# Side-chain substitutions in a minibinder against a tRNA adenosine deaminase-associated protein

The target was the tRNA adenosine deaminase-associated protein of *Streptomyces acidiscabies*, possibly a single domain of it.

Target sequence: MYFAALLARTEDGWKASDTELDDVETLSDLADLARESSVDDDTVLVLIEQEDAWFSVVRVDGEDDPRVYVSDASVAARSSYGEVLLADLLAKDSGDDLDALDLDGTEDGEQDSDADEEPAGEAVPHGPVGDPRLLDDLGISEKQLQSLDRDALGEIADALGATEMLEAVR

Starting minibinder sequence: SELEKKISLFRYFVSRYRKARYLLIRVIRKLIRNGGRSPRLRRIYIMLFRMVISLSKRIQRLTIKIIKLIEEIIRSQ

This is the structural model for those sequences.
Amino acid sequence: MYFAALLARTEDGWKASDTELDDVETLSDLADLARESSVDDDTVLVLIEQEDAWFSVVRVDGEDDPRVYVSDASVAARSSYGEVLLADLLAKDSGDDLDALDLDGTEDGEQDSDADEEPAGEAVPHGPVGDPRLLDDLGISEKQLQSLDRDALGEIADALGATEMLEAVR
Amino acid sequence: SELEKKISLFRYFVSRYRKARYLLIRVIRKLIRNGGRSPRLRRIYIMLFRMVISLSKRIQRLTIKIIKLIEEIIRSQ
């Protein structure tokens, strides 16, 4: 069982709402969902937690590309929601780097063989992946973020001054 | 300024949209040639298709915001 919430920045602090990720298939879908909650392109944080197994923060600032932190990639990869978050972080083309996409490696007449495709041999990293500085300007340092263990979302909300808002939707 | 930032983002996303659309057309042609039997090309197709749609939405939202900012500037004169 997982929990997901949106924290949208306002003039008066943070506004919280819960959300379901069932219809989210990509990070771009999640970012667009967060953007619908923003006021005047102000920051929206998506907080995701699966009990005590892992947590993630996705930060969306207006139309900028989302910034993502996942606390434990190998654990998160066991869930469909973790796979959505990790797809871009673990891919060779980070985000929308179209110049790195190599279509010439799949030339006309080339046959794909299941024996030549070995996706199961790639290991998912243990531990955190993504941008550990994504909350730095909001008062949560890289070291603080990486030290979160139990109730990570509660500790993040405490640091942001959003505890009551987050607890109202938990 | 806020308007200049949004115009810069708009130009950037249009550039990325055009490239993603070009690559999408190339992937579609390769898939047609090999009967849609490449799992790698299908994954690239899905990624590019979603990117084109996402960039289109971001461009649309930026266009509306740019128009509103221009109208505000005109009204303030």

Every structure and outcome described here comes from a model's prediction, not from an experiment.

## Helix 1 of the binder

In terms of predicted binding, V14T was neither a gain nor a loss relative to the starting design, which remained the template (the best design so far, on which each variant was built). Neither valine nor the similarly shaped threonine made steady contact with the target. Contacts appeared elsewhere, including a salt bridge from binder Lys5 to target Asp64, without evident benefit.

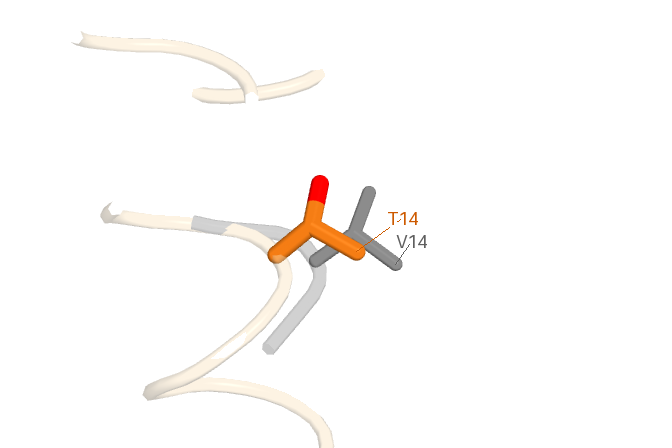
V14T, with no target residue near enough to draw; close-ups show the old side chain in gray, the new one in orange and target residues in blue. Only one of the repeated predictions is pictured each time, with dashes for its possible hydrogen bonds; the text goes by what most predictions agree on, which may be fewer bonds.

The K30S variant was predicted to bind about as tightly as the template and was not kept. Lys30 had rested against target Leu103, whereas serine hydrogen-bonded to target Glu107. The polar contact may have offset the lost packing.

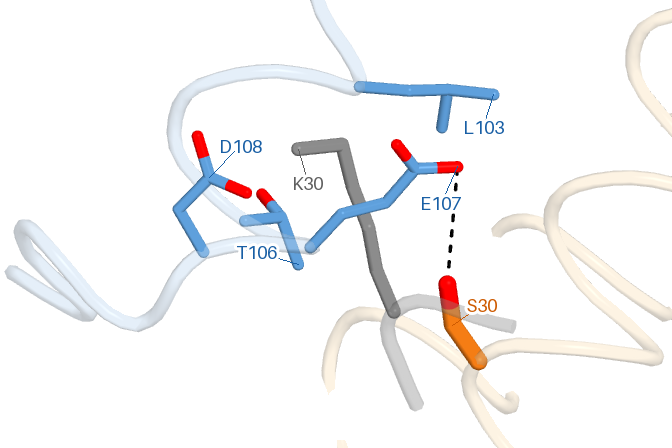
K30S with target Leu103, Thr106, Glu107 and Asp108.

A20N was predicted to be detrimental to binding and was discarded. Ala20 had packed against Leu98 in a target helix, but with asparagine the complex could not be modelled confidently. A larger, polar amide probably fitted poorly against the leucine.

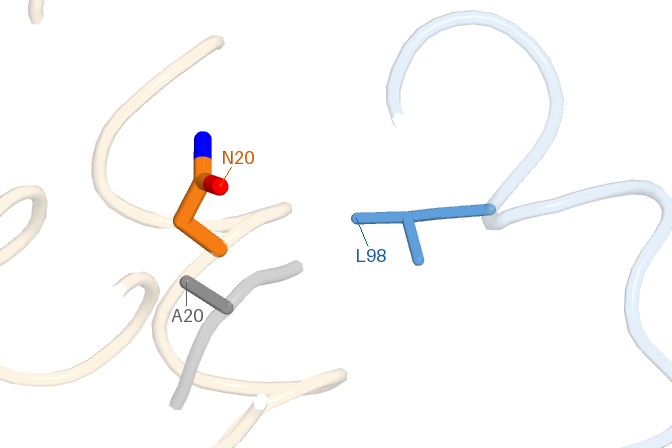
A20N with target Leu98.

## Helix 2 and the target's Ser28 and Glu63 regions

Predicted binding strength for S54A seemed level with the template, which stayed in place. Ser54 had only grazed Ser28 and Asp32 on a target helix, and alanine grazed just Ser28. Binder Arg16 also lost its packing on target Leu98. The serine hydroxyl apparently contributed little.

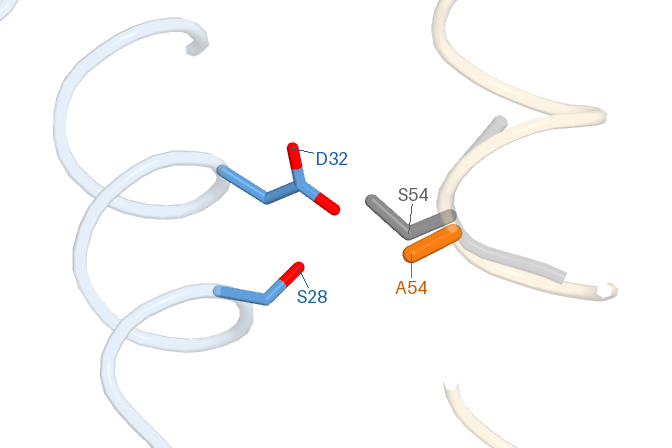
S54A with target Ser28 and Asp32.

For predicted binding, R58N was a step backward and was dropped. Arg58 had formed salt bridges with Glu63 and Asp65 in a target loop, hydrogen-bonded to the Glu63 backbone, and packed against Glu63 and the like-charged Arg35. The asparagine variant gave no reliable binding arrangement, plausibly because a short, neutral side chain lacked the reach and charge to hold this acidic loop.

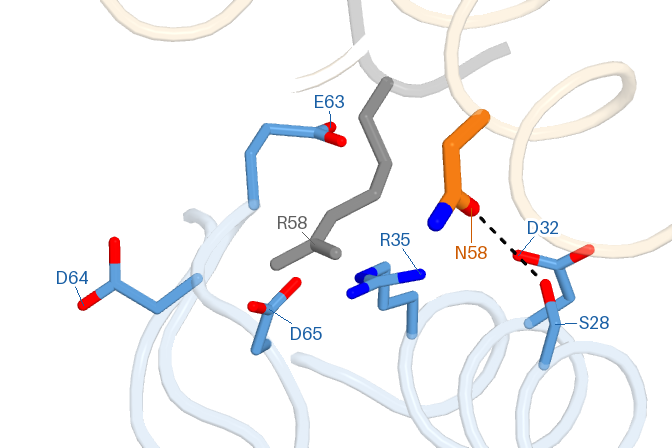
R58N with target Ser28, Asp32, Arg35, Glu63, Asp64 and Asp65.

## Around the target's Leu101 and Leu103

The modelled R26F complex held together about as tightly as the template's, so the substitution was not adopted. Phenylalanine preserved Arg26's packing on target Leu103 but gave up its salt bridge to target Asp104. Other packing contacts came and went, and the bridge appeared dispensable.

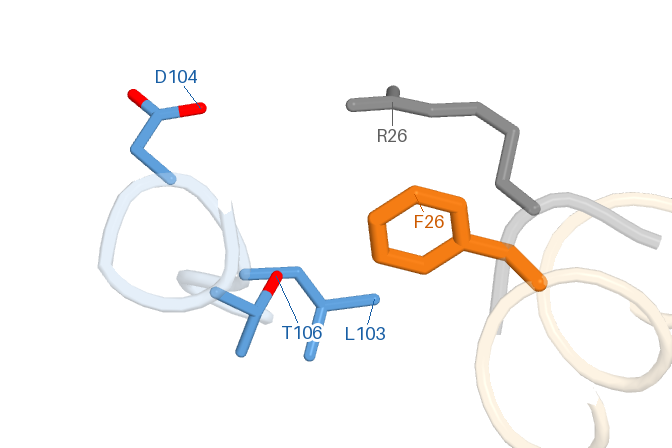
R26F with target Leu103, Asp104 and Thr106.

R40K was likely neutral for binding, by prediction, and the template kept its arginine. Arg40, on binder helix 2, had only brushed target Asp102, Thr106 and Asp112. Lysine packed against Thr106, and binder Arg33 gained a salt bridge to target Glu107. With the positive charge conserved, these adjustments seemed to matter little.

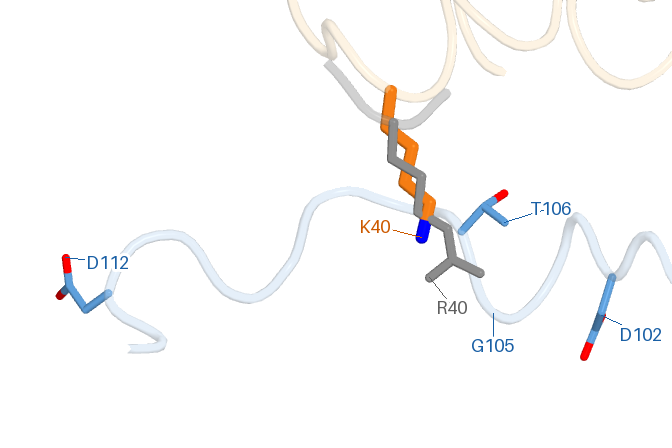
R40K with target Asp102, Gly105, Thr106 and Asp112.

Computed binding strength for M47H was close to the template's, and it was set aside. Met47 had made only glancing contact with target Leu101, and histidine made no lasting contact, so there was probably little to lose.

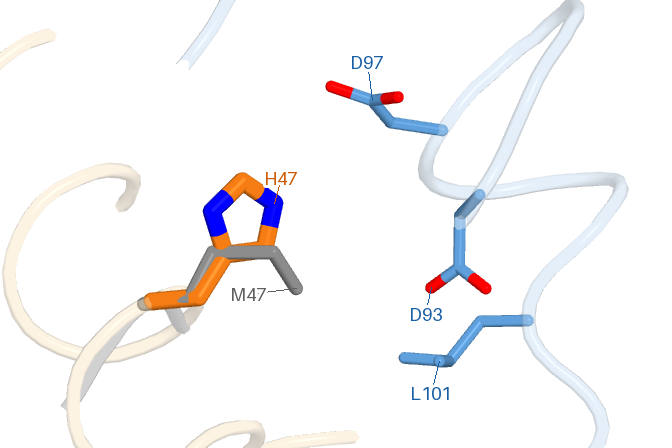
M47H with target Asp93, Asp97 and Leu101.

I44W neither helped nor hurt predicted binding and was not carried forward. Tryptophan lay against target Leu101 and Leu103 just as isoleucine had, while binder Arg16 came off target Leu98. This loop surface seemed to accommodate extra hydrophobic bulk without rewarding it.

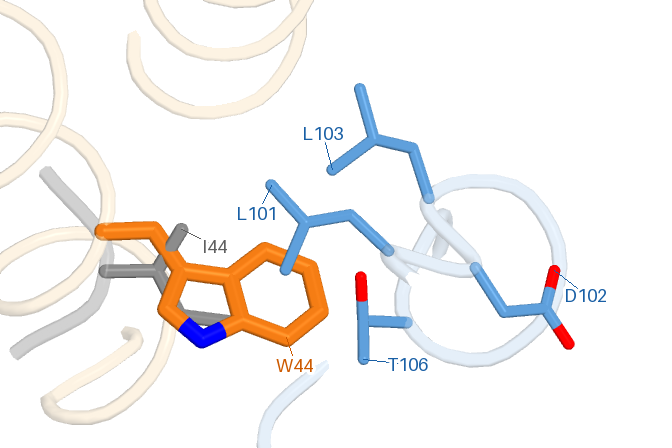
I44W with target Leu101, Asp102, Leu103 and Thr106.

## Back to the Ser28 helix and Glu63 loop

The S54D variant was predicted to bind far more tightly than the template and became the new template. Where serine had hardly engaged the target, aspartate packed against target Ser28 and hydrogen-bonded to it. Since alanine had changed little, the gain plausibly came from the carboxylate, a good hydrogen-bond acceptor, despite the like charge of target Asp32 nearby.

The wider interface also shifted, which may have contributed. Binder Arg16 hydrogen-bonded to the backbone of target Gly95, while binder Arg40 gained a salt bridge to target Asp93 and a hydrogen bond to the target's Asp102 backbone. Binder Arg16 and Ala20 stopped packing on target Leu98, and binder Arg58 lost its salt bridge to target Glu63.

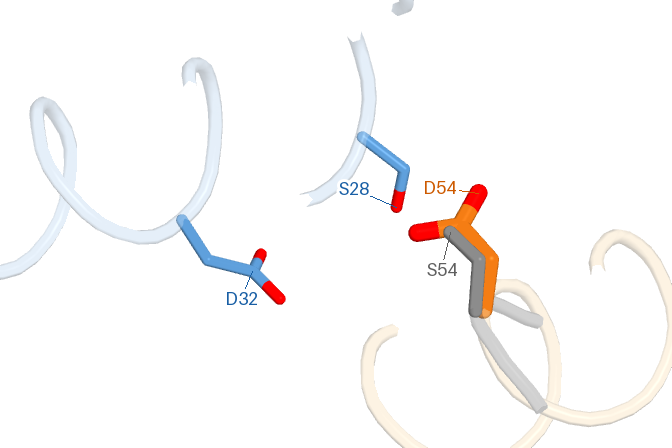
S54D with target Ser28 and Asp32.

R58H was predicted to be severely detrimental relative to the new template and was rejected. Arg58 had still packed along the target loop, with a salt bridge to Asp65 and a hydrogen bond to the Glu63 backbone. With histidine, the binder could not be placed with confidence. Like asparagine, histidine is shorter than arginine, and it is mostly uncharged at neutral pH, which again suggested a need for reach and positive charge.

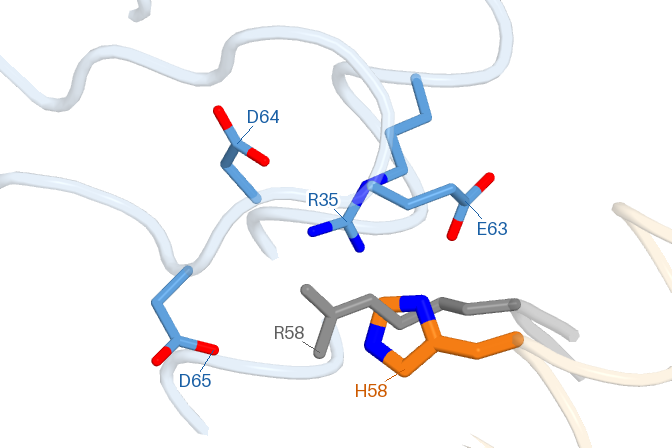
R58H with target Arg35, Glu63, Asp64 and Asp65.

Predicted binding strength for F13L was higher than for the template, and the variant replaced it, now carrying both S54D and F13L. Phe13, on binder helix 1, had packed against target Glu63, which leucine only skimmed. However, binder Leu9 now packed on target Asp64, and binder Tyr12 packed on and hydrogen-bonded to target Asp65. Binder Leu48 and Arg58 lost packing on target Leu101 and Asp65, respectively. The smaller side chain may have let its neighbors settle against the acidic loop.

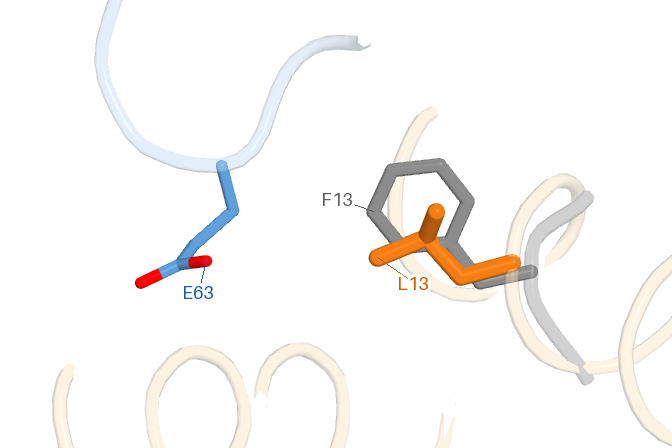
F13L with target Glu63.

## The target's Leu103 loop and Asp41

In predicted binding, I44L was neither an advance nor a setback, leaving the template unchanged. Ile44 had by now been packing on target Asp93 and Leu103. Leucine kept Asp93 and exchanged Leu103 for Leu101, while binder Lys30 lost a salt bridge to target Asp104. As with tryptophan, the exact hydrophobic shape seemed unimportant.

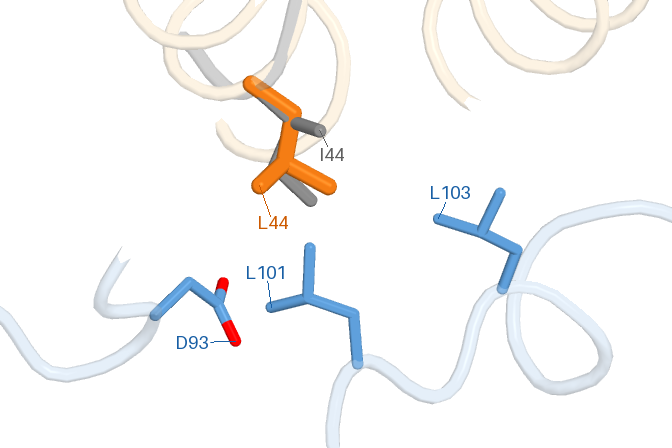
I44L with target Asp93, Leu101 and Leu103.

The R26E variant was expected to bind about as tightly as the template and was not retained. Glutamate lost Arg26's salt bridge to target Asp104 and kept only a slight touch on target Leu103. That even charge reversal was tolerated suggested a peripheral position.

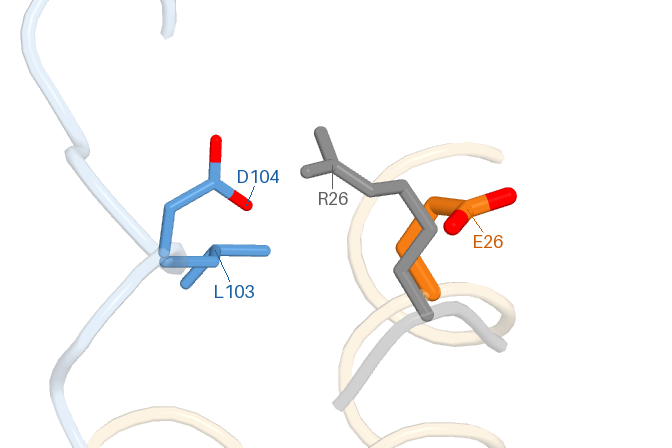
R26E with target Leu103 and Asp104.

R26L was likewise predicted to be neutral, so arginine stayed. Leucine maintained the packing on target Leu103 without the bridge to target Asp104. Given the glutamate result, neither contact appeared essential.

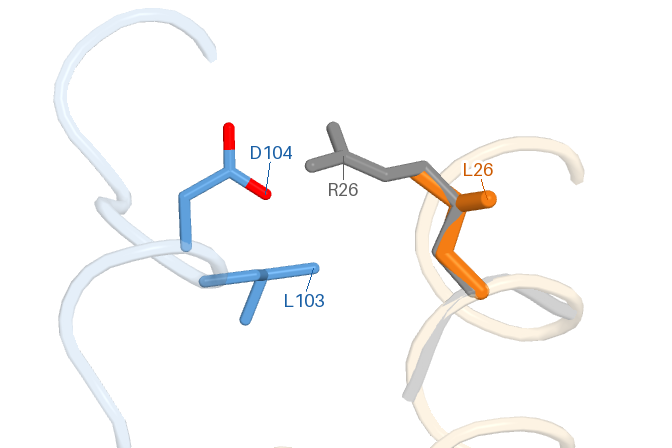
R26L with target Leu103 and Asp104.

Modelled binding strength for K6L seemed level with the template, and it was left out. Lys6, on helix 1, had formed a salt bridge with target Asp41, while leucine found no steady partner. Binder Lys65 also paired with Asp41 in the template, perhaps making Lys6 redundant.

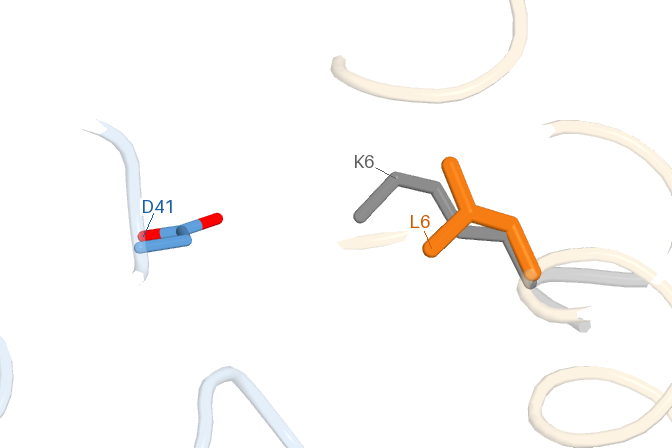
K6L with target Asp41.

## The resulting design

The best design overall combined S54D and F13L. It was predicted to bind far better than the starting design, with a confidently modelled interface.

Final minibinder sequence: SELEKKISLFRYLVSRYRKARYLLIRVIRKLIRNGGRSPRLRRIYIMLFRMVIDLSKRIQRLTIKIIKLIEEIIRSQ

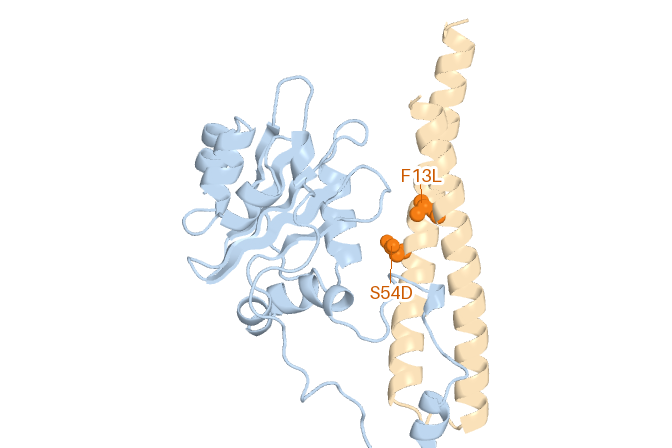
The whole final complex, with the target in pale blue, the binder in pale orange and the side chains at the F13L and S54D sites as orange spheres.

## What this target favored in a binder

The predictions favored aspartate at binder position 54, hydrogen-bonded to target Ser28, and a long, positive arginine at 58, reaching the target's Glu63 to Asp65 loop. They preferred leucine to phenylalanine at 13, with binder Leu9 and Tyr12 meeting that same loop.

Binder Lys19, Lys57, Arg61 and Lys65 paired with acidic target residues, while binder Leu23, Val27 and Met51 covered target Leu98 and Leu103. None of these was substituted, so their importance was inferred from contacts alone. Binder position 44 accepted each hydrophobic residue tried, and positions 6, 14, 26, 30, 40 and 47 tolerated the changes made, although 40 and 47 were tested only before they formed closer contacts.

The models argued against shorter, neutral residues at 58 and, at least in the starting design, against replacing the small Ala20 with polar asparagine beside target Leu98. Although this target is acidic, positive charge was not favored everywhere: the largest predicted gain came from a well-placed negative side chain.